# A minibinder against TsaE, change by change

The starting design is an 84-residue helical minibinder that rests mainly on its second and third helices against the target, the tRNA threonylcarbamoyladenosine biosynthesis protein TsaE from Bacteroidota. Every structure and effect reported here comes from computational prediction, not measurement.

Target sequence: MEIIVNTTADLSVAAQTLLNRFPKDRIFLLYGPMGAGKTTFIKYLCEQLGVKDSTSSPTFSIVNEYDSDNGLIYHFDFYRIKDEQEAFDFGYEEYFYSGAYCFIEWPEKIPNLLPEEAKEIQISIVDPDTRKISIR

Starting design: GPATPAELRARKRALRREFRRLVRRHGLRENSRRYELFKNYYRRFAVLFVASLAYRGTGNPDAARALAARAALMRARYLAVLRE

Computed backbone of the complex, before any changes:
Amino acid sequence: MEIIVNTTADLSVAAQTLLNRFPKDRIFLLYGPMGAGKTTFIKYLCEQLGVKDSTSSPTFSIVNEYDSDNGLIYHFDFYRIKDEQEAFDFGYEEYFYSGAYCFIEWPEKIPNLLPEEAKEIQISIVDPDTRKISIR
Amino acid sequence: GPATPAELRARKRALRREFRRLVRRHGLRENSRRYELFKNYYRRFAVLFVASLAYRGTGNPDAARALAARAALMRARYLAVLRE
């Protein structure tokens, strides 16, 4: 599945399309270079799920938590993690196996801990105004 | 020595086959409470067990042991579900 994105309206449609296509999936891994729009796309995914306000920790945590009409949603960013042991010690499995939505940036930092059922989202830069979102 | 990527992939395939075999052998009905509980513990076991093998024989034996211990706990839990 591939979606071309040129505008913010396209991002909203892309988020809706993805969630409708995978209605039973909860774990989404976001791949792509820095600046590709991973965090931005997660915001649109959260909007589709009914998130109105963000309830992030006041500190530099690995995970942000959002309230939604469909329960809690977790946004992970593993960019700064030193090794997988840090994620294991943090207790990542209580989030990944909770049944909540998990949107995970930089999943390549924890390759041995990723759930097998996770959906992979690849964001590619086509040109400055265009992204390609591929889902596997 | 540490497991190769090919050996890890083969172990993952074997664990998926064993999952299906256990579901069939124990008559676990898809979407039942017992099936969902078994699936939760088994998937956690499988990921943690393979992760422990990936770390075994590397320069981080404490990580391998911690992962293996957690995997063993998940295995004990899914076995308990199967005995119900």
């Amino acid at each position: 599945m591939e979606i071309i994105v040129n505008t913010t309206a396209d991002l909203s449609v892309a988020a809706q399309t993805l969630l409708n296509r995978f209605p039973k999936d909860r774990i989404f891994l976001l791949y792509g270079p820095m600046g590709a729009g991973k965090t931005t796309f997660i915001k649109y995914l959260c909007e589709q799920l009914g998130v109105k306000d963000s309830t992030s920790s006041p500190t530099f945590s690995i995970v942000n938590e959002y309230d939604s009409d469909n329960g809690l949603i977790y946004h992970f960013d593993f960019y700064r993690i030193k090794d997988e042991q840090e994620a294991f010690d943090f207790g990542y499995e209580e989030y990944f196996y909770s049944g909540a939505y998990c949107f995970i940036e930089w999943p390549e930092k924890i390759p041995n801990l990723l759930p097998e059922e996770a959906k992979e989202i690849q964001i590619s830069i086509v040109d400055p105004d265009t992204r390609k979102i591929s889902i596997r | 020595g540490p497991a190769t990527p090919a050996e890890l992939r083969a172990r993952k395939r074997a664990l998926r086959r064993e999952f299906r075999r256990l579901v069939r052998r124990h008559g676990l009905r898809e979407n039942s409470r017992r099936y969902e509980l078994f699936k939760n513990y088994y998937r956690r076991f499988a990921v943690l067990f393979v992760a422990s093998l990936a770390y075994r024989g590397t320069g981080n034996p404490d990580a391998a042991r911690a992962l293996a211990a957690r995997a063993a706990l998940m295995r004990a839990r899914y076995l308990a579900v199967l005995r119900e």

On the binder's helix 2, Asn40 hydrogen-bonds to the backbone of target Tyr97, while Arg43 and Arg44 pair with target glutamates. Further along, Val47, Leu48, Ala51 and Tyr55 meet target Leu113, Phe88, Asn112 and Glu84, respectively. Helix 3 gathers Ala66, Leu67 and Arg70 around target Phe88, and helix 1 reaches target Glu116 through Arg16. Each round makes one change to the best design so far and is judged against it.

1. Binder Val47, on helix 2, rests against target Leu113. What's the likely effect of Val47His? Likely a large loss in binding. The variant has no reliable placement on the target, which suggests that a bulky, polar ring suits this hydrophobic contact poorly.

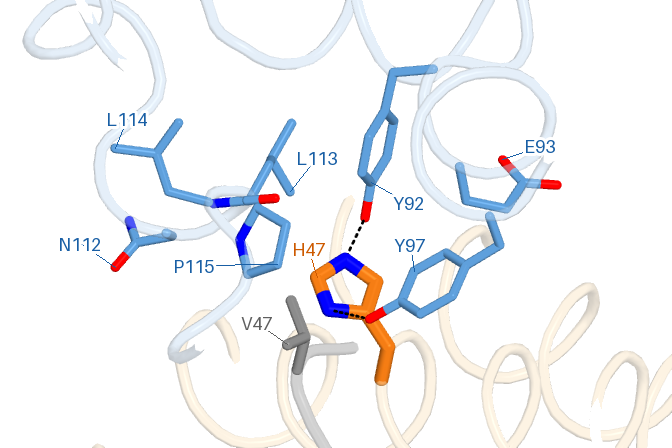
Val47His, with the old side chain in gray, the new one in orange, and target residues including Tyr92, Tyr97 and Leu113 in blue. Only one of the repeated predictions is pictured each time, with dashes for its possible hydrogen bonds; the text counts only contacts that most of the models share.

2. Val47Ser puts a small hydroxyl-bearing side chain in place of the same valine beside target Leu113. In short, what is its expected effect? It is expected to diminish binding greatly. No convincing complex forms, perhaps because serine offers little nonpolar surface and its hydroxyl is costly to bury.

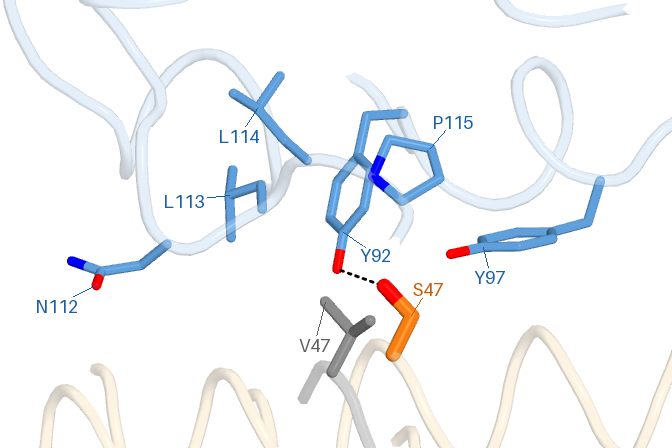
Val47Ser, with target Tyr92, Tyr97, Leu113 and their neighbors.

3. Binder Arg43, on helix 2, lies against target Glu117 and forms a salt bridge with it. Would ordering Arg43Ser give a better binder? Yes, a better one is predicted, and the change is carried forward. Ser43 only grazes target Tyr97, so the contacts do not explain the gain, though sparing a long side chain the cost of being held still may help.

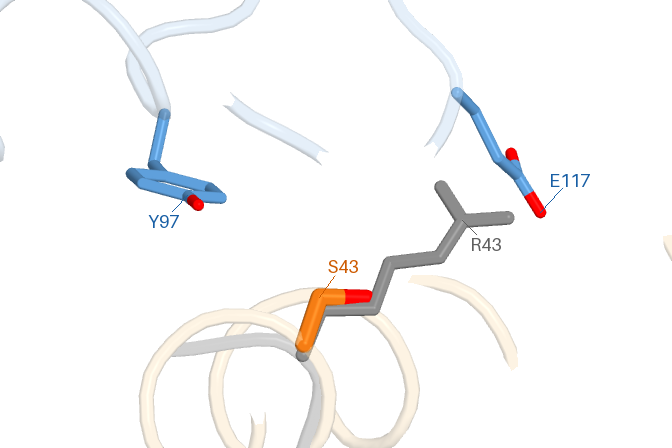
Arg43Ser, with target Tyr97 and Glu117.

4. In the best design so far, Lys39 on helix 2 forms a salt bridge with target Glu117. True or false: Lys39Asn strengthens binding. False; predicted binding gets much weaker. The binder's position becomes uncertain. Asparagine is short and uncharged, and with Arg43 gone, the lysine may be the partner that this target glutamate needs.

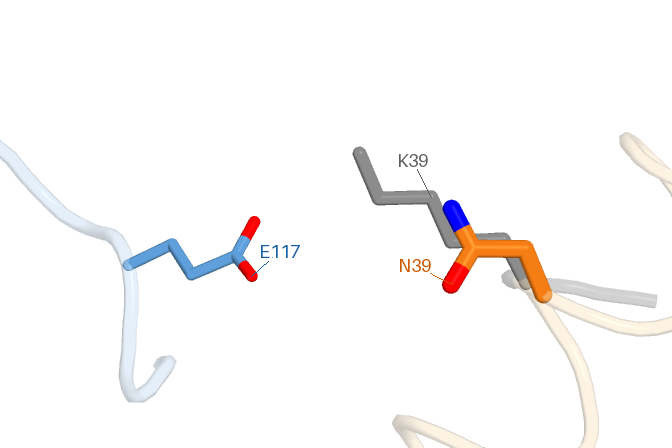
Lys39Asn, with target Glu117.

5. Val47Ile adds one carbon to the binder side chain that touches target Leu113. Is it a neutral change as far as binding goes? No, it is predicted to be highly detrimental. The variant finds no dependable fit. Since isoleucine is also hydrophobic and branched, the likely problem is a lack of room.

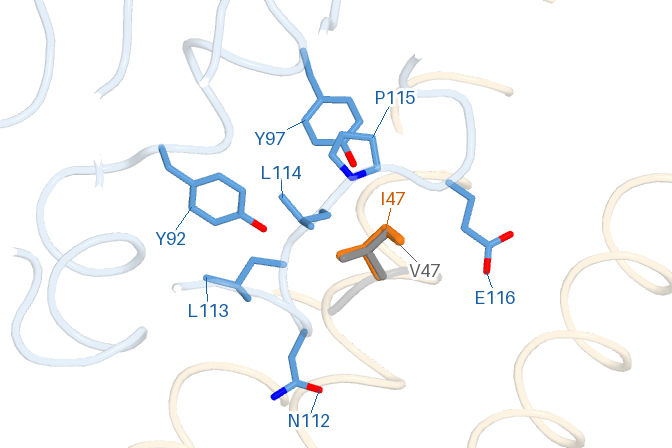
Val47Ile, with target Tyr92, Tyr97 and Asn112 through Glu116.

6. Binder Ala51, on helix 2, sits against target Asn112. Is the Ala51Tyr variant worth pursuing for binding? No, it is predicted to bind far worse. It cannot be placed with confidence, plausibly because the helix passes too close to the target here to admit an aromatic ring.

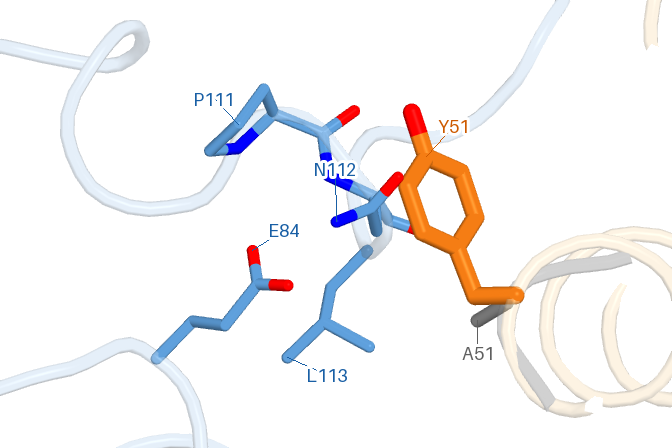
Ala51Tyr laid onto the earlier design's pose, with target Glu84, Pro111, Asn112 and Leu113.

7. Binder Tyr55, on helix 2, leans on target Glu84 and hydrogen-bonds to it. What's the likely effect of Tyr55Thr? Likely a severe loss in binding. No trustworthy arrangement emerges. Threonine keeps a hydroxyl, but it is probably too short to reach the glutamate or replace the ring's packing.

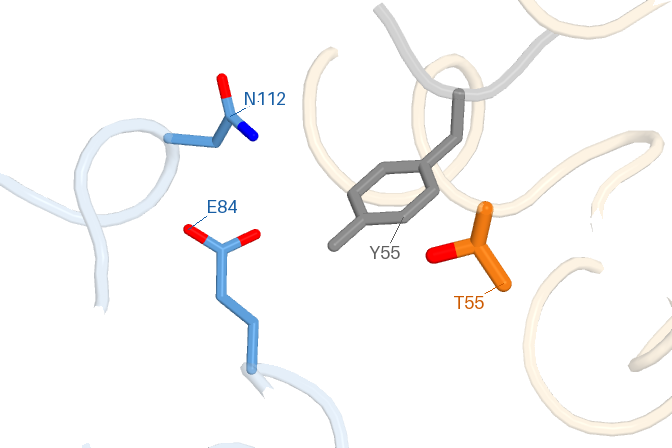
Tyr55Thr, with target Glu84 and Asn112.

8. Ala51Ile replaces the binder methyl group next to target Asn112 with a branched hydrocarbon. Briefly, what is the expected effect? It is expected to diminish binding sharply. As with tyrosine, there is no well-defined complex. An aliphatic and an aromatic replacement fare alike, which points to size as the obstacle.

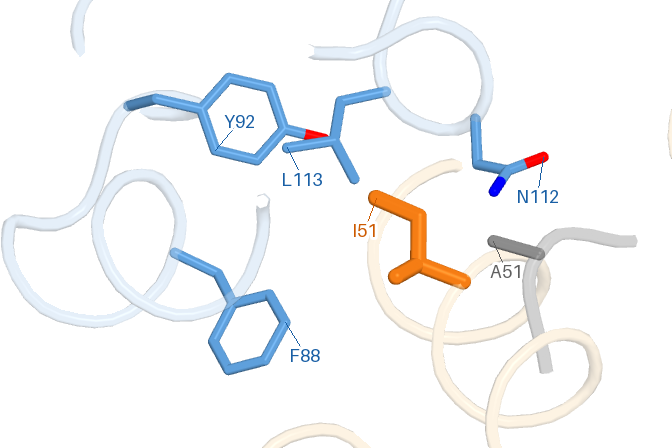
Ala51Ile, with target Phe88, Tyr92, Asn112 and Leu113.

9. Binder Ala66, on helix 3, touches target Phe88. Would ordering Ala66Arg give a better binder than the best design so far? Yes, by prediction, and it is kept alongside Ser43. Arg66 forms a salt bridge with target Asp89, while binder Tyr55 and Ala63 gain contact with target Gln85. The benefit probably comes from reaching another negative charge on this acidic surface.

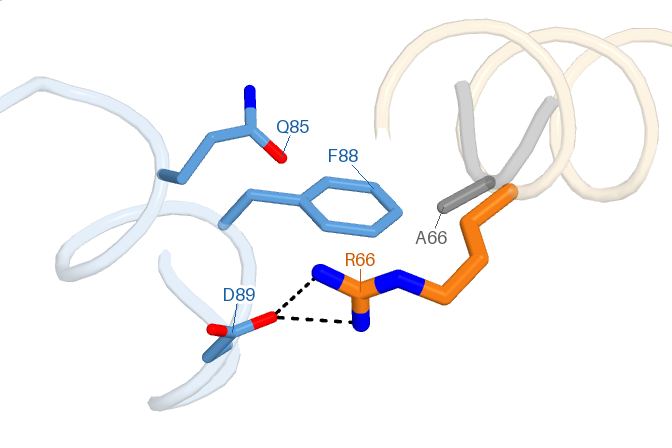
Ala66Arg, with target Gln85, Phe88 and Asp89.

10. Binder Asn40, on helix 2, hydrogen-bonds to the backbone of target Tyr97. True or false: Asn40Arg strengthens binding. False; computed binding gets far weaker. The binder no longer settles convincingly on the target. A backbone hydrogen bond demands a particular distance and angle, which the much longer arginine probably cannot reproduce.

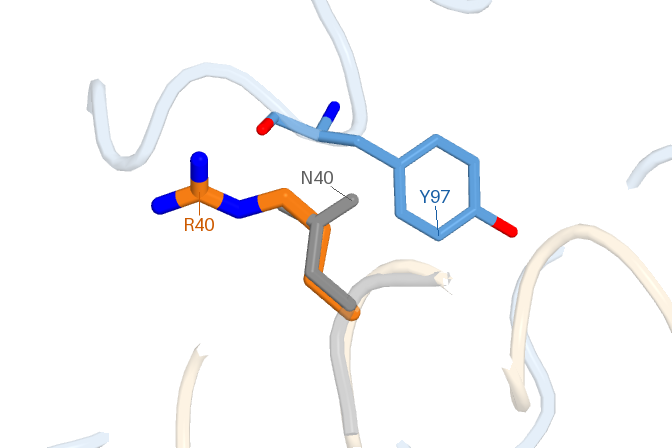
Asn40Arg laid onto the earlier design's pose, with target Tyr97.

11. Binder Lys12, on helix 1, has no consistent contact with the target. Is Lys12Asn neutral for binding? No, it is predicted to be very detrimental. Asn12 meets target Glu93 and the binder shifts: its Arg44 loses the salt bridge to that glutamate, and its Tyr55 loses both packing and hydrogen bonding with target Glu84. The new contact seems a poor trade for these.

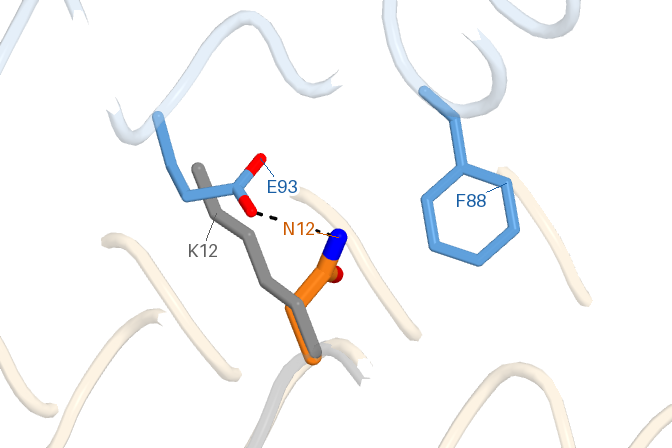
Lys12Asn, with the old binder laid onto the new pose beside target Phe88 and Glu93.

12. Binder Ala63, on helix 3, lies against target Gln85. Is the Ala63Phe variant worth pursuing? Yes, it is predicted to bind far better, and Phe63 joins Ser43 and Arg66 in the best design so far. The ring spreads over target Glu84, Gln85 and Phe88. Target Gln85 also gains a hydrogen bond from binder Asn60, though it loses touch with binder Tyr55. The ring likely fills space that alanine leaves open.

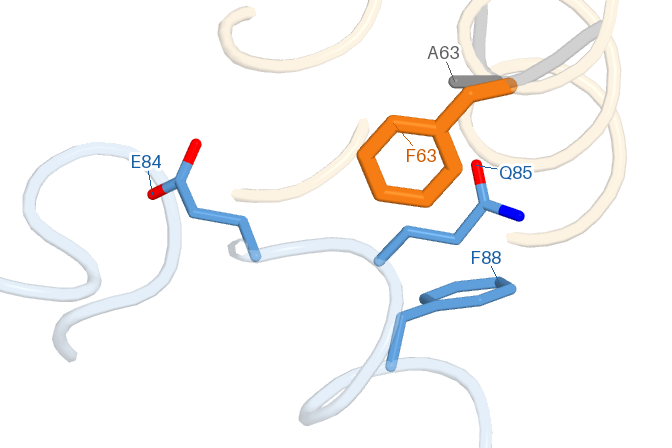
Ala63Phe, with target Glu84, Gln85 and Phe88.

13. Binder Arg16, on helix 1, forms a salt bridge with target Glu116. What's the likely effect of Arg16Lys? Likely no real change in binding, so arginine stays. Lysine keeps the bridge and also rests against the glutamate, suggesting that either long, positive side chain can do this job.

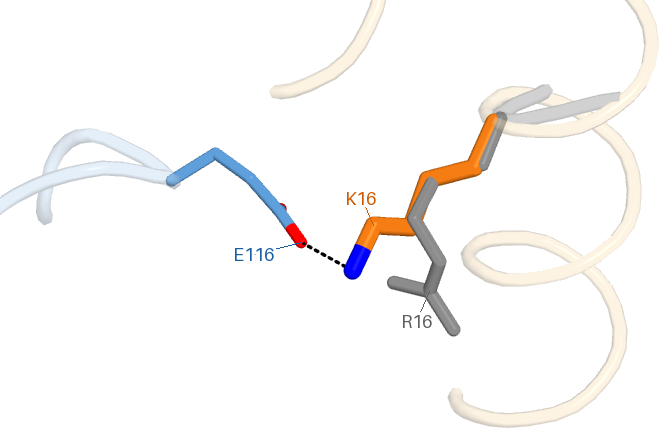
Arg16Lys, with target Glu116.

14. Val47Ala trims the binder side chain facing target Leu113 to a methyl group. What is the expected effect? It is expected to diminish binding. Ala47 merely brushes target Tyr97 and Asn112, and binder Leu48 loses contact with target Phe88. Alanine appears to underfill a site where the larger or more polar replacements also fall short of valine.

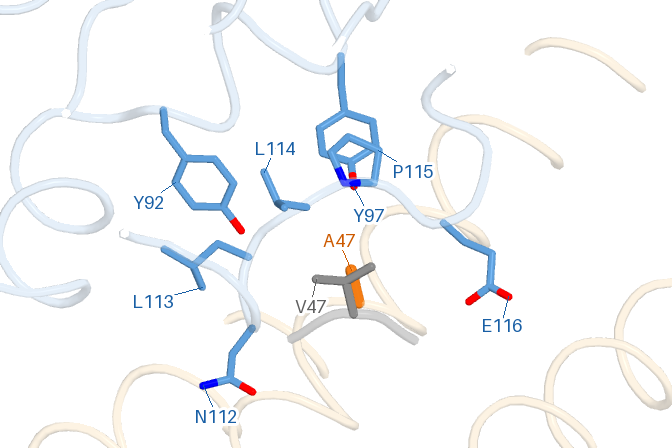
Val47Ala, with target residues including Tyr97, Asn112 and Leu113.

15. Binder Phe63 covers target Glu84, Gln85 and Phe88. Would ordering Phe63Asp give a better binder? No, a far worse one is predicted. Asp63 keeps only the contact with target Gln85. Binder Asn60 loses its hydrogen bond to that residue, and binder Leu48 parts from target Glu93. Removing the ring probably hurts, as may bringing a negative charge toward an acidic patch.

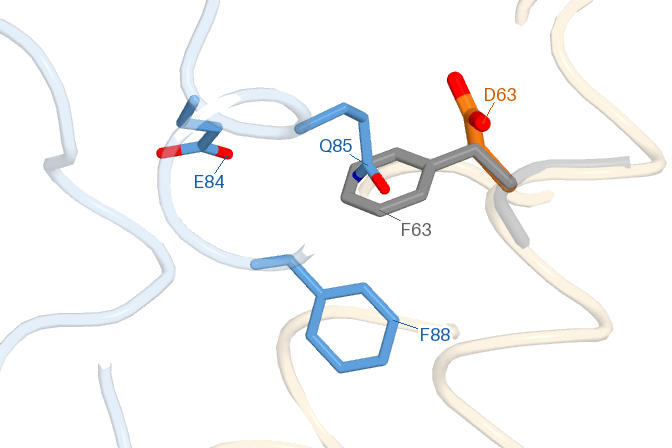
Phe63Asp, with target Glu84, Gln85 and Phe88.

16. Binder Arg70, on helix 3, lies along target Phe88 and Glu93 and forms a salt bridge with the latter. True or false: Arg70His strengthens binding. False; predicted binding is essentially unchanged, and arginine stays. His70 still touches target Phe88 and hydrogen-bonds to target Glu93, although binder Leu48 loses contact with that glutamate. Packing plus a polar link seems sufficient here.

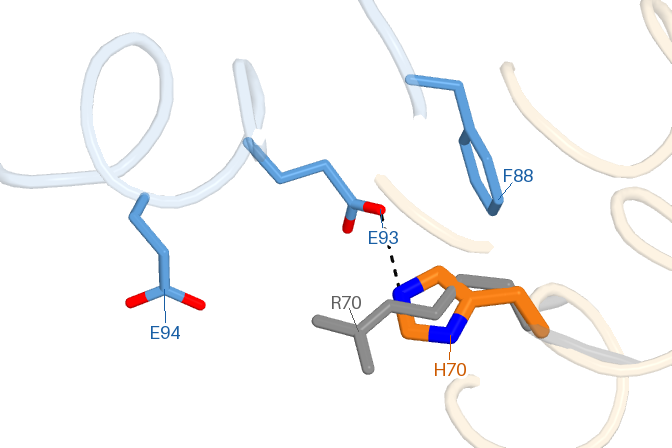
Arg70His, with target Phe88, Glu93 and Glu94.

17. Asn31, in a binder loop, makes only glancing contact with target Lys24. Is Asn31Phe a neutral change? No, it is computed to be highly detrimental to binding. Phe31 finds no lasting partner on the target, and binder Arg16 loses its salt bridge with target Glu116. The local contacts hardly explain so large an effect; asparagine may support a loop shape that positions helix 1.

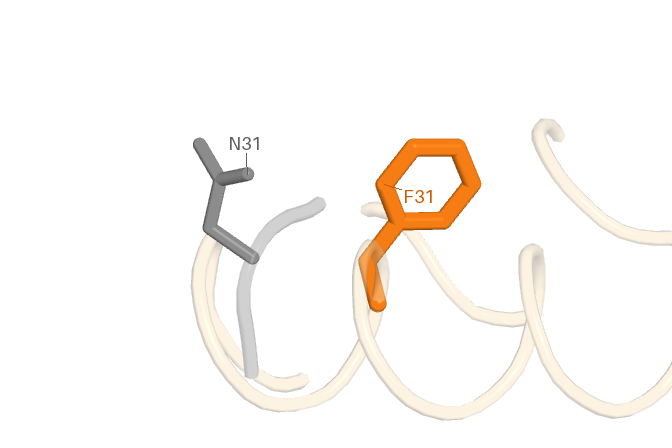
Asn31Phe, with the old binder laid onto the new pose and no target residue near enough to draw.

18. Phe63Leu puts an aliphatic side chain in place of the binder ring that spans target Glu84, Gln85 and Phe88. Is this variant worth pursuing? No, it is predicted to bind worse. Leu63 reaches only target Gln85. The loss is milder than with aspartate, suggesting that hydrophobic bulk helps but cannot match the broad, flat ring.

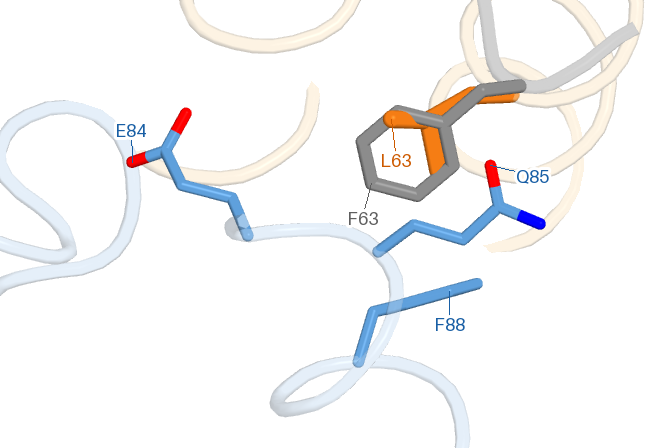
Phe63Leu, with target Glu84, Gln85 and Phe88.

19. Phe63Thr swaps that same ring, lying over target Glu84, Gln85 and Phe88, for a small polar side chain. What's the likely effect? Likely a large loss in binding. Thr63 hydrogen-bonds to target Gln85, while binder Asn60 stops doing so. Exchanging one hydrogen bond for another apparently does little to repay the lost packing.

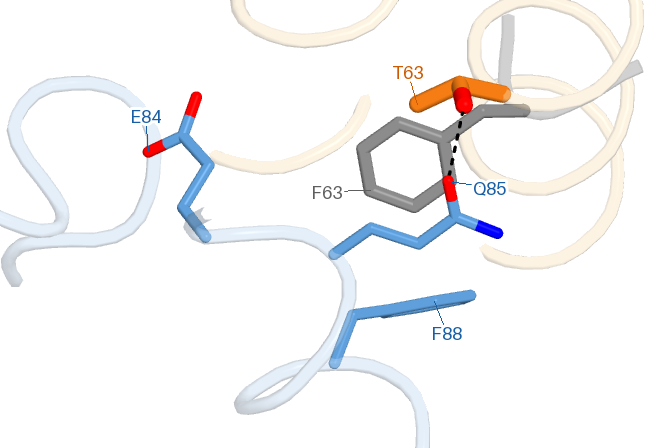
Phe63Thr, with target Glu84, Gln85 and Phe88.

The best design overall is Arg43Ser/Ala63Phe/Ala66Arg. It is predicted to bind far better than the starting design, and its interface is modelled with confidence.

Final design: GPATPAELRARKRALRREFRRLVRRHGLRENSRRYELFKNYYSRFAVLFVASLAYRGTGNPDFARRLAARAALMRARYLAVLRE

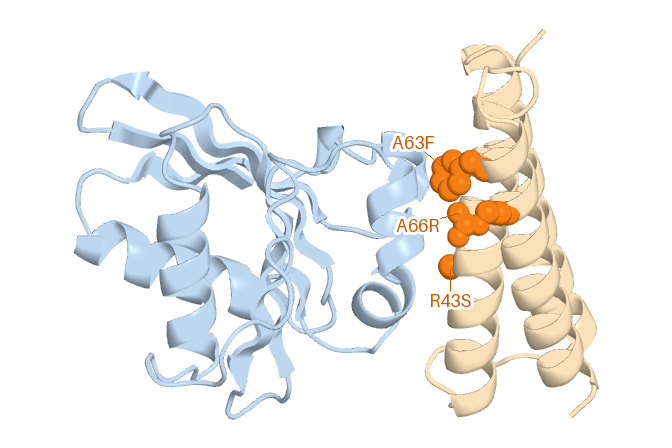
The whole final complex, with the target in pale blue, the binder in pale orange, and side chains that differ from the start as orange spheres.

Against this target, the predictions favor closely fitted nonpolar side chains bordered by positive charges. Target Phe88 is a hub, contacted in the final design by binder Leu48, Phe63, Arg66, Leu67 and Arg70. At binder position 63, an aromatic ring does better than every smaller side chain tried. Near target Leu113 and Asn112, the fit appears tight: binder position 47 favors valine over larger, smaller or polar replacements, and position 51 favors alanine over bulky ones.

Around that core, the predictions favor binder Arg66 opposite target Asp89, arginine or lysine at binder position 16 opposite target Glu116, and lysine at binder position 39. Binder Arg44 pairs with target Glu93 and Glu94, though it is never varied. Arginine is not favored everywhere, since serine does better at binder position 43 and histidine does as well at 70. Binder Asn40, Tyr55 and Asn60 supply hydrogen bonds to the target's Tyr97 backbone, Glu84 and Gln85, respectively.

In the binder, the predictions argue against crowding positions 47 and 51, altering the reach of Asn40 or Tyr55, and placing a small polar or acidic residue at 63. They also caution against assuming that residues with little target contact, such as Lys12 and Asn31, are free to change.